Q: The target is the Thoeris protein ThsB, a TIR-like domain protein from Actinomycetes: MANKTVFIAFAKEDERTRDLFVGQRKLGNTPYDWTDMSVKNPYDTEWKERVRTRIRRSDGVIALISSSTPNAAGQLWEIKCAREEDKPLLGIWIEDGYRTKPVQMGTAPCKTWTWQNVGDFIDGL

The starting binder is this nanobody: EVQLVESGGGLVQPGGSLTLSCAASGSTSWIILTAWYRQAPGKKRELVAGITADGGTFYMDSVKGRFTISRDNAKNSVYLQMNSLRAEDTAVYYCAALAQDPEDYDIFHLYWGQGTLVTVSS

The predicted pose of the binder on its target:
């Protein structure tokens, strides 16, 4: 079976929830490039080109949707980019009681946060 | 990069039990989720059970109460204890691991093992 790569799009305000979604441990397990994570700027051509390259190389995209998403211009651009690149795209509701689908998702589904829903998406990639 | 090797498959009578093992090697500290999938002949692969790095577990409805997933961090291994086996549990069982890319925070990799056959037959 072929290995798969997934890009996760989230609002900057949801970084802690993204870490919990992926099971990331807070201490000692996070050698990551804060520059890429802390600077989501949809008006920056270089940032957009780097994101598009990463999405293009990915087999699919998961968007973590919360009440922060409507004002998260970077996340919304990542979602739009996934659709422009014809990537499989799944929205995951990460905030209790918030179920407003961003227009940028288009026809892509949004589902509750369960590993069954995530697993079904990954299996179809 | 992560490599996964499954073991423990075999032939068992209905009502019997088996334990599957998934041994991980390589960059295993980046694994955030390990899961078991199964694929019966002529059917789509389906998620059976999974365990997160933080120890959370989940199961498909048809195996709840019969299957238990667990992890031994010292051995970098994940186990699937299968009890009360039924003919419909016959499948090739695959271990899969979702791992965060150590250099690209938004990128995740899904790795697969080779599979181990479970046959439940009277």
């Amino acid at each position: 079976m072929a290995n798969k790569t997934v890009f996760i799009a989230f609002a900057k305000e949801d970084e802690r929830t993204r870490d919990l979604f992926v099971g990331q441990r807070k201490l000692g397990n996070t050698p990551y490039d804060w520059t890429d994570m802390s600077v989501k700027n949809p008006y920056d051509t270089e940032w957009k080109e780097r994101v598009r390259t990463r999405i293009r190389r990915s087999d699919g995209v998961i968007a973590l949707i919360s009440s922060s998403t409507p004002n998260a211009a970077g996340q919304l651009w990542e979602i739009k980019c996934a659709r422009e690149e014809d990537k499989p795209l799944l929205g995951i509701w990460i905030e209790d009681g918030y179920r407003t689908k961003p227009v940028q998702m288009g026809t892509a589904p949004c589902k509750t946060w369960t590993w069954q829903n995530v697993g079904d998406f990954i299996d179809g990639l | 990069e992560v490599q996964l090797v499954e073991s423990g498959g075999g032939l068992v009578q209905p009502g019997g039990s088996l334990t599957l093992s998934c041994a991980a090697s390589g960059s295993t500290s980046w694994i955030i989720l390990t899961a078991w999938y199964r694929q019966a002949p002529g059917k789509k692969r389906e998620l059976v059970a999974g365990i997160t790095a933080d120890g959370g577990t989940f199961y498909m409805d048809s195996v709840k109460g019969r299957f238990t997933i667990s992890r031994d961090n010292a051995k970098n291994s994940v186990y699937l204890q299968m009890n009360s086996l039924r003919a419909e549990d016959t499948a090739v069982y695959y271990c899969a691991a979702l791992a965060q890319d150590p250099e690209d925070y938004d990128i995740f990799h899904l790795y697969w093992g080779q599979g181990t056959l479970v046959t439940v037959s009277s």

Where do they meet?

A: Every structure and outcome here is computed, and none is measured. With each chain numbered sequentially, not by an antibody scheme, the binder's CDR3 pairs backbone to backbone with a target strand at K4, V6 and I8. CDR1 and CDR2 rest against the target's helical residues V22 and W115, and the framework reaches its M1 and D123.

Q: With the start as our working design, what does L33I do in CDR1?

A: Predicted affinity is lower. Leucine rests on target W115, while the variant cannot be placed reliably. Isoleucine is the same size, so its shape may be the difficulty.

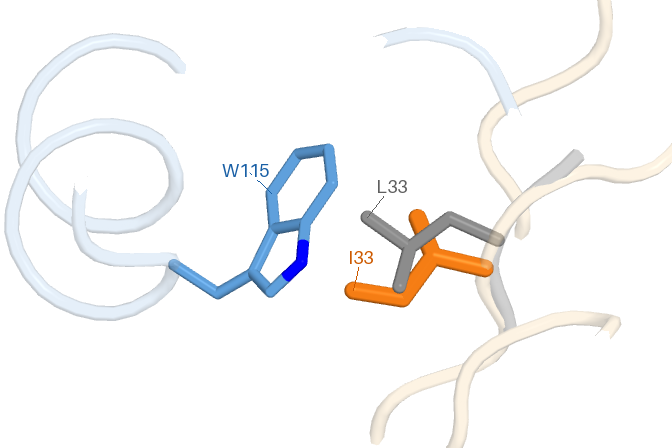
L33I beside target W115, with the old side chain gray, the new one orange and the target blue. Dashes in these pictures mark polar contacts in a single prediction; only those that persist from model to model count as bonds in the text.

Q: What about F108P in CDR3?

A: It brings a large predicted loss. F108 lies against target I8 and V22 and hydrogen-bonds to the backbone of V6. No dependable pose emerges, but proline lacks both the aromatic ring and the backbone NH, so it probably disrupts packing and strand pairing together.

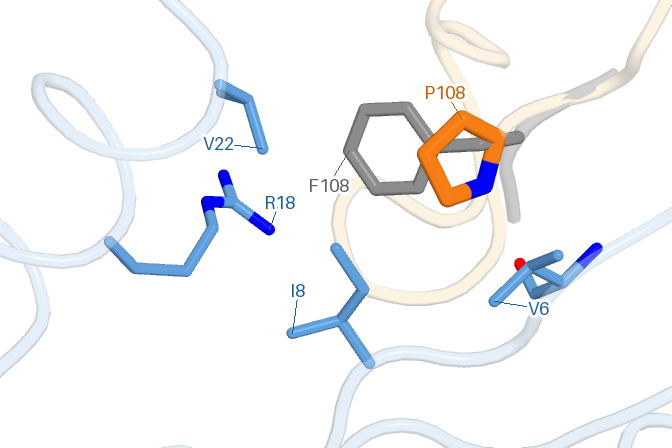
F108P overlaid on the working design's pose, with target V6, I8 and V22.

Q: And D106G?

A: The variant is predicted to bind more weakly. D106 touches target F7, pairs with the I8 backbone and forms a salt bridge with R18, though it lies near the like-charged E78. Glycine's placement is uncertain; it cannot form that bridge and may loosen the loop.

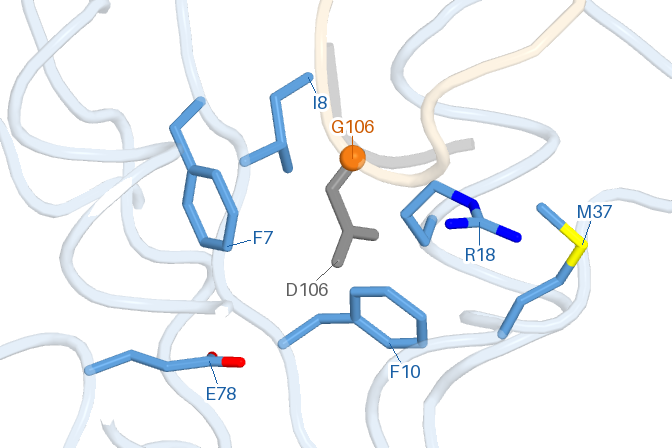
D106G with target F7, I8, R18 and E78.

Q: How does T52F fare in CDR2?

A: The prediction is about level. Phenylalanine keeps threonine's contact with target W115 and adds V22 and G23, but binder L33 loses W115. These changes may cancel, and T52 stays.

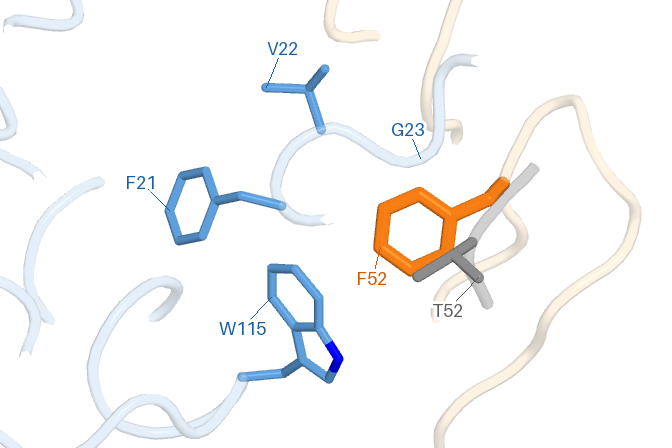
T52F among target V22, G23 and W115.

Q: What happens with D106I?

A: It comes out behind in the prediction, with no trustworthy pose. Like glycine, isoleucine gives up the salt bridge to target R18, and hydrophobic bulk apparently does not compensate.

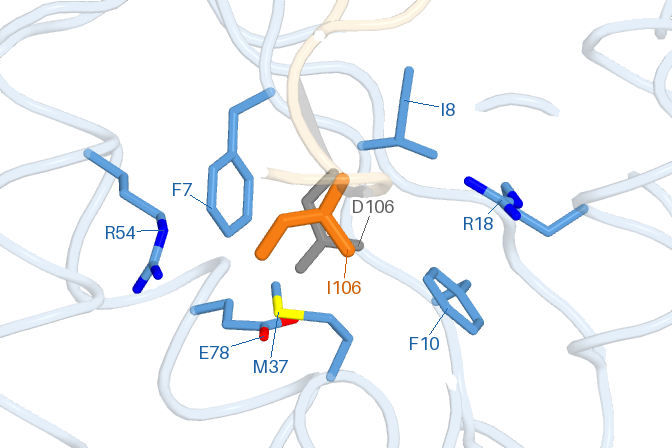
D106I near target F7, F10, R18 and E78.

Q: And F58I in CDR2?

A: Predicted affinity hardly moves. Isoleucine touches target W115 as phenylalanine does, suggesting that the ring is dispensable. Binder Y37 loses contact with target D123, and the substitution is not kept.

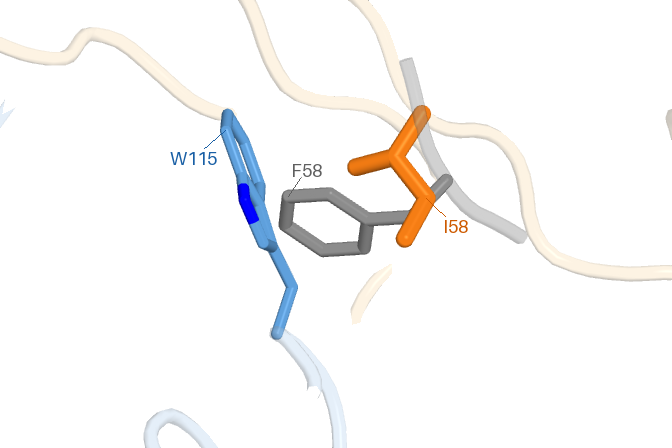
F58I next to target W115.

Q: What does I32F do in CDR1?

A: It makes little predicted difference, so I32 remains. Either side chain leans on target V22, and the larger ring finds no additional partner.

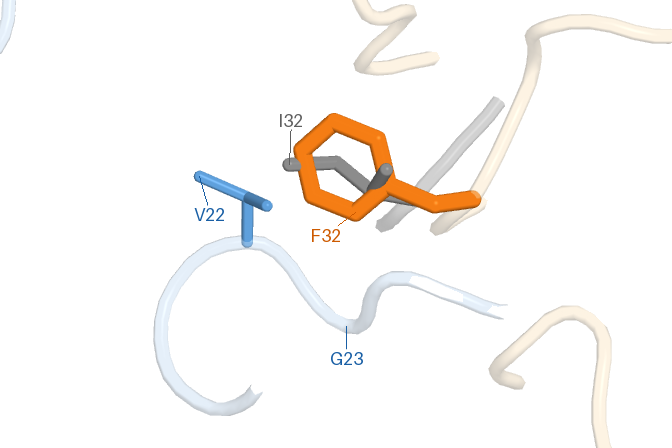
I32F with target V22 and G23.

Q: How about H109D in CDR3?

A: This variant is less likely to bind, by the model. H109 hydrogen-bonds to T5 on the target strand. Aspartate is shorter and negatively charged, so it may not reproduce that bond, though the pose is too uncertain to tell.

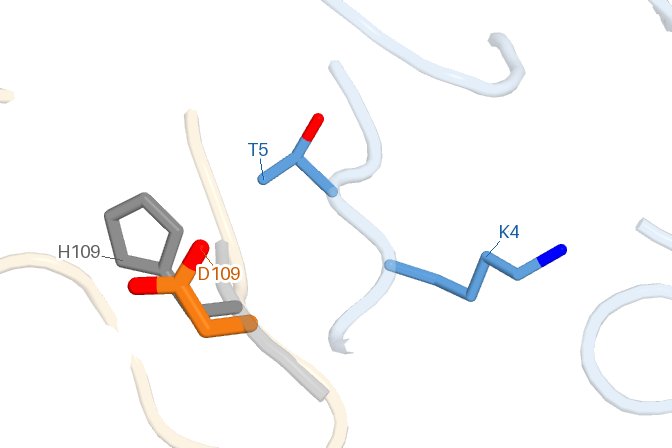
H109D beside target K4 and T5.

Q: And H109S at the same position?

A: Predicted affinity is far lower, again without a reliable structure. Serine may be too short to reach target T5. Both rounds suggest that histidine's reach and geometry matter, but the contacts do not explain why serine costs more.

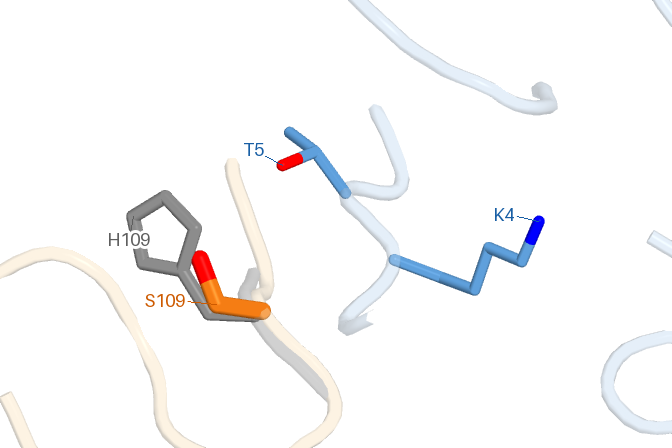
H109S superimposed on the working design's pose, with target K4 and T5.

Q: What comes of Y111H?

A: A predicted loss. Y111 lies against target N3, and the histidine variant has no well-defined placement, which leaves the cause unclear.

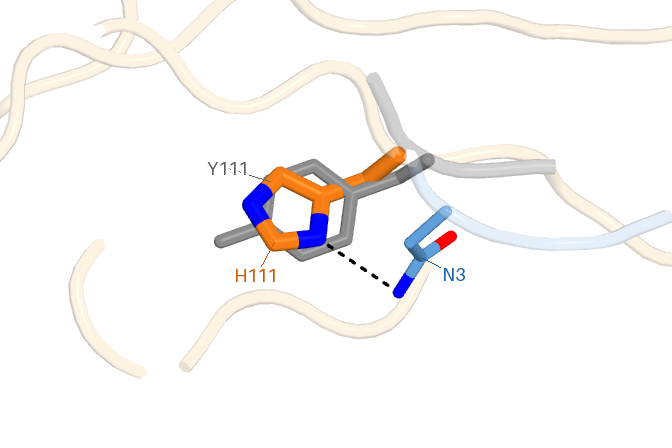
Y111H alongside target N3.

Q: How does F58L compare?

A: It roughly ties in the prediction. Leucine retains the contact with target W115. Binder W30 and Q100 pick up target W34, while binder Y37 loses target D123. F58 stays, though several hydrophobic side chains seem adequate here.

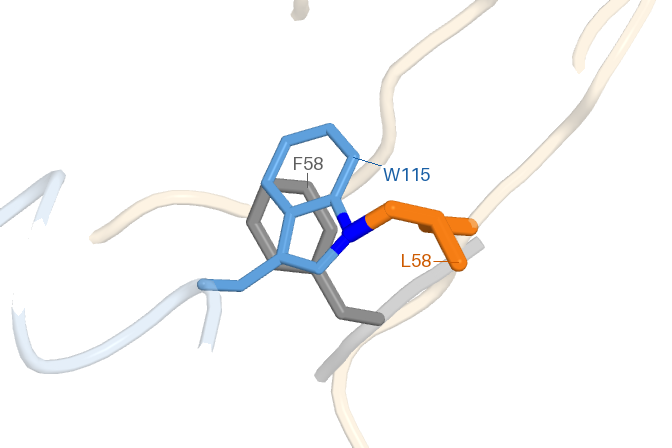
F58L and target W115.

Q: What about Y105F in CDR3?

A: Predicted binding is essentially unchanged. Removing the hydroxyl ends hydrogen bonds to target E15 and D19, and packing against R18 and Y32 also goes, leaving a backbone hydrogen bond to R18. The lost contacts may contribute little overall. The working design is still the start.

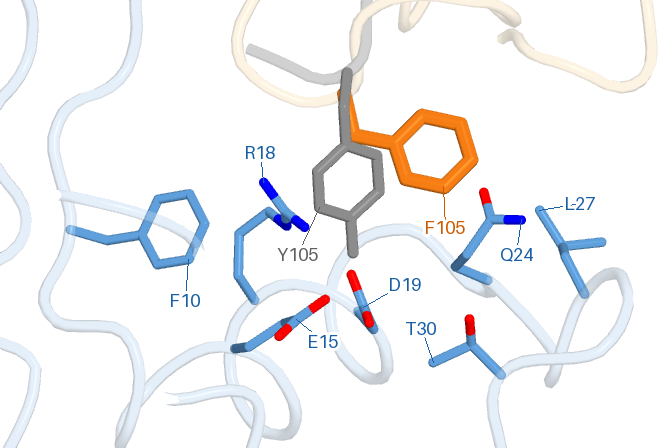
Y105F with target E15, R18 and D19.

Q: And D106K?

A: It is predicted to bind more tightly and becomes the working design. Lysine keeps the contact with target F7 and the backbone pairing with I8, adds packing against F10, and trades the R18 salt bridge for one with E78. Binder Y37 loses target D123. The likely benefit is that repulsion from E78 turns into attraction. Glycine and isoleucine also remove the repulsion, but neither can supply a replacement bridge.

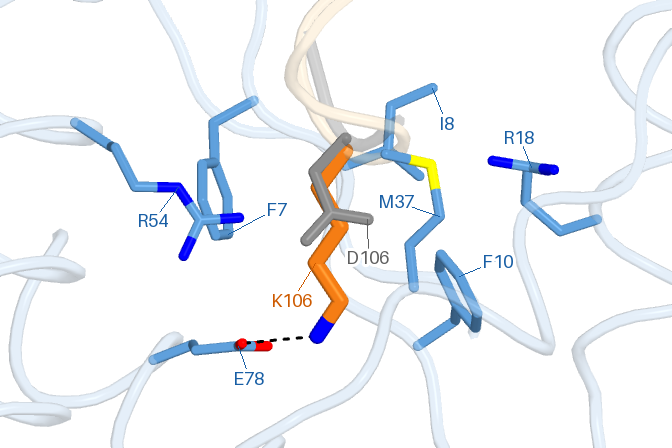
D106K among target F7, I8, F10, R18 and E78.

Q: On that background, what does Y111T do?

A: The prediction is much the same, and Y111 is retained. Threonine also touches target N3, so an aromatic ring seems unnecessary. Size alone therefore cannot account for histidine's result.

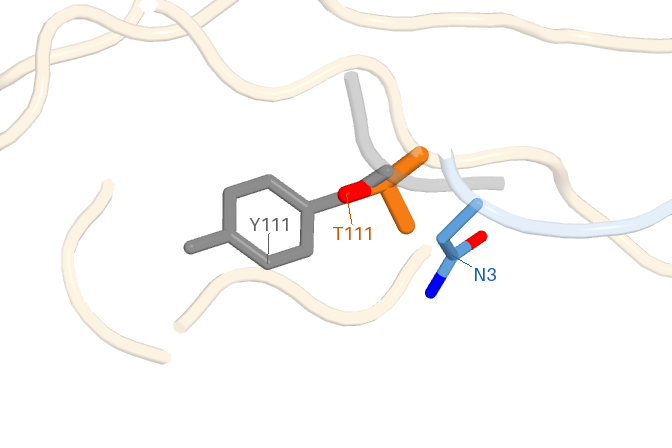
Y111T beside target N3.

Q: How does L33V fare?

A: It comes out ahead in the prediction and joins the working design. Valine still meets target W115. Binder I32 gains target F21 and binder L98 gains target I122, while binder Q100, F108 and Y111 lose contacts with target Q24, R18 and N3, respectively. A smaller side chain may let the neighboring surfaces settle together. Branching alone is an unlikely explanation, since isoleucine branches at the same carbon.

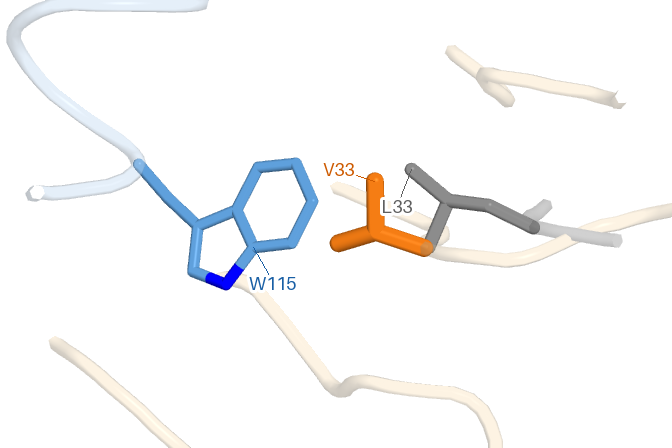
L33V next to target W115.

Q: What about Y105V?

A: Predicted affinity holds about steady, so Y105 stays. In the current working design, tyrosine lies against target F10, R18, P31 and Y32. Valine touches T30 and Y32 and makes a backbone hydrogen bond to R18. Elsewhere, binder L47 and Y111 gain target W115 and N3, respectively, and binder I32 loses target F21. This site seems to accept several arrangements.

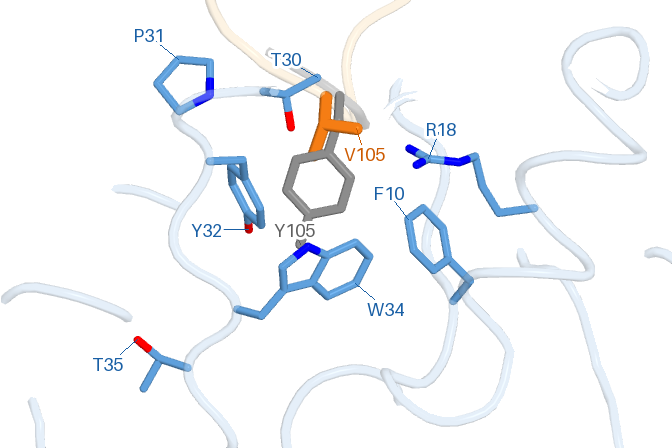
Y105V with target F10, R18, T30, P31 and Y32.

Q: And L110R in CDR3?

A: It gives a predicted gain and is carried forward. Like leucine, arginine pairs with the backbone of target K4 and touches I122. It also packs against K4 and forms a salt bridge with D123. Its long stem plausibly does leucine's job while its tip adds charge pairing.

There is a trade, since binder R45 loses its own bridge to D123, and binder Y105 loses target R18. Meanwhile, binder I32 gains target W115 and binder W112 gains D123, so the benefit may extend beyond the new bridge.

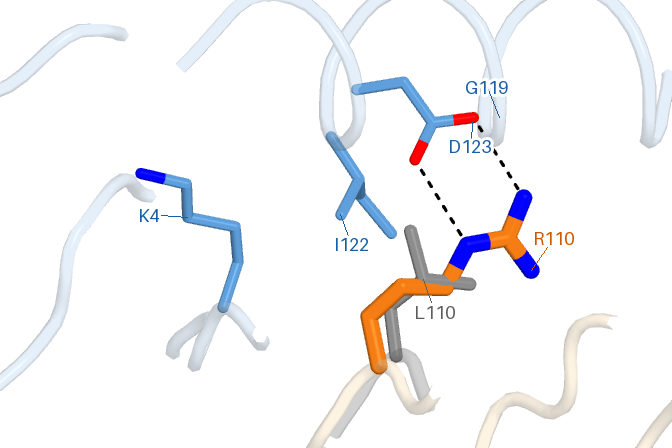
L110R among target K4, I122 and D123.

Q: What does V33M do?

A: Predicted affinity is lower, and valine stays. Methionine still touches target W115, but binder I32 loses that residue and binder L98 loses target I122. The longer side chain may hold the surfaces apart, consistent with the smallest residue tried here faring best.

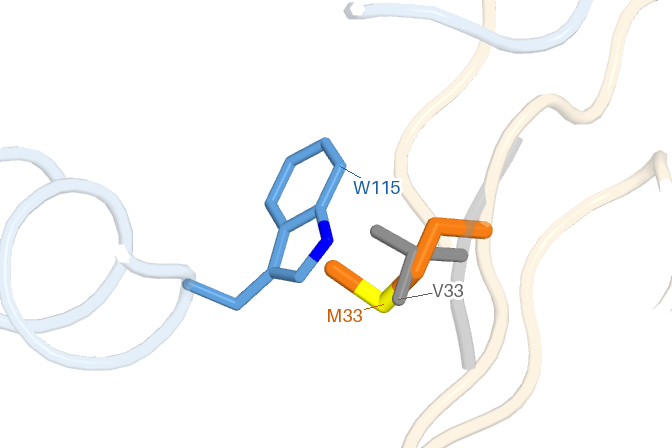
V33M beside target W115.

Q: Which design leads overall?

A: The one carrying L33V, D106K and L110R, which comes out far ahead of the start in the prediction and has a confidently modelled interface: EVQLVESGGGLVQPGGSLTLSCAASGSTSWIIVTAWYRQAPGKKRELVAGITADGGTFYMDSVKGRFTISRDNAKNSVYLQMNSLRAEDTAVYYCAALAQDPEDYKIFHRYWGQGTLVTVSS

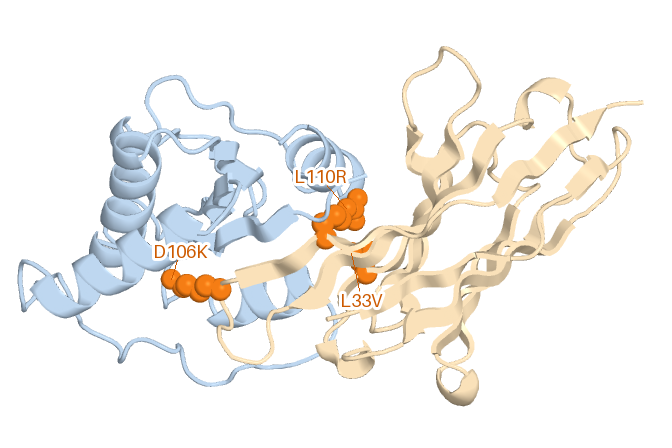
The whole final complex, with the target pale blue, the binder pale orange and side chains that differ from the start as orange spheres.

Q: What does this target want from a binder?

A: The predictions favor a CDR3 whose positions 106, 108 and 110 pair with the target backbone at I8, V6 and K4. They favor long, positive side chains at both ends: K106 for target E78 and R110 for target D123. Between them, binder F108 covers target I8 and V22, and binder H109 hydrogen-bonds to target T5. Against target W115, the preference at binder position 33 is a small hydrophobic residue, valine.

Binder positions 32, 52, 58 and 105 tolerate the substitutions tried without a clear predicted gain. The predictions argue against proline at 108, glycine or isoleucine at 106, aspartate or serine at 109, histidine at 111, and isoleucine or methionine at 33.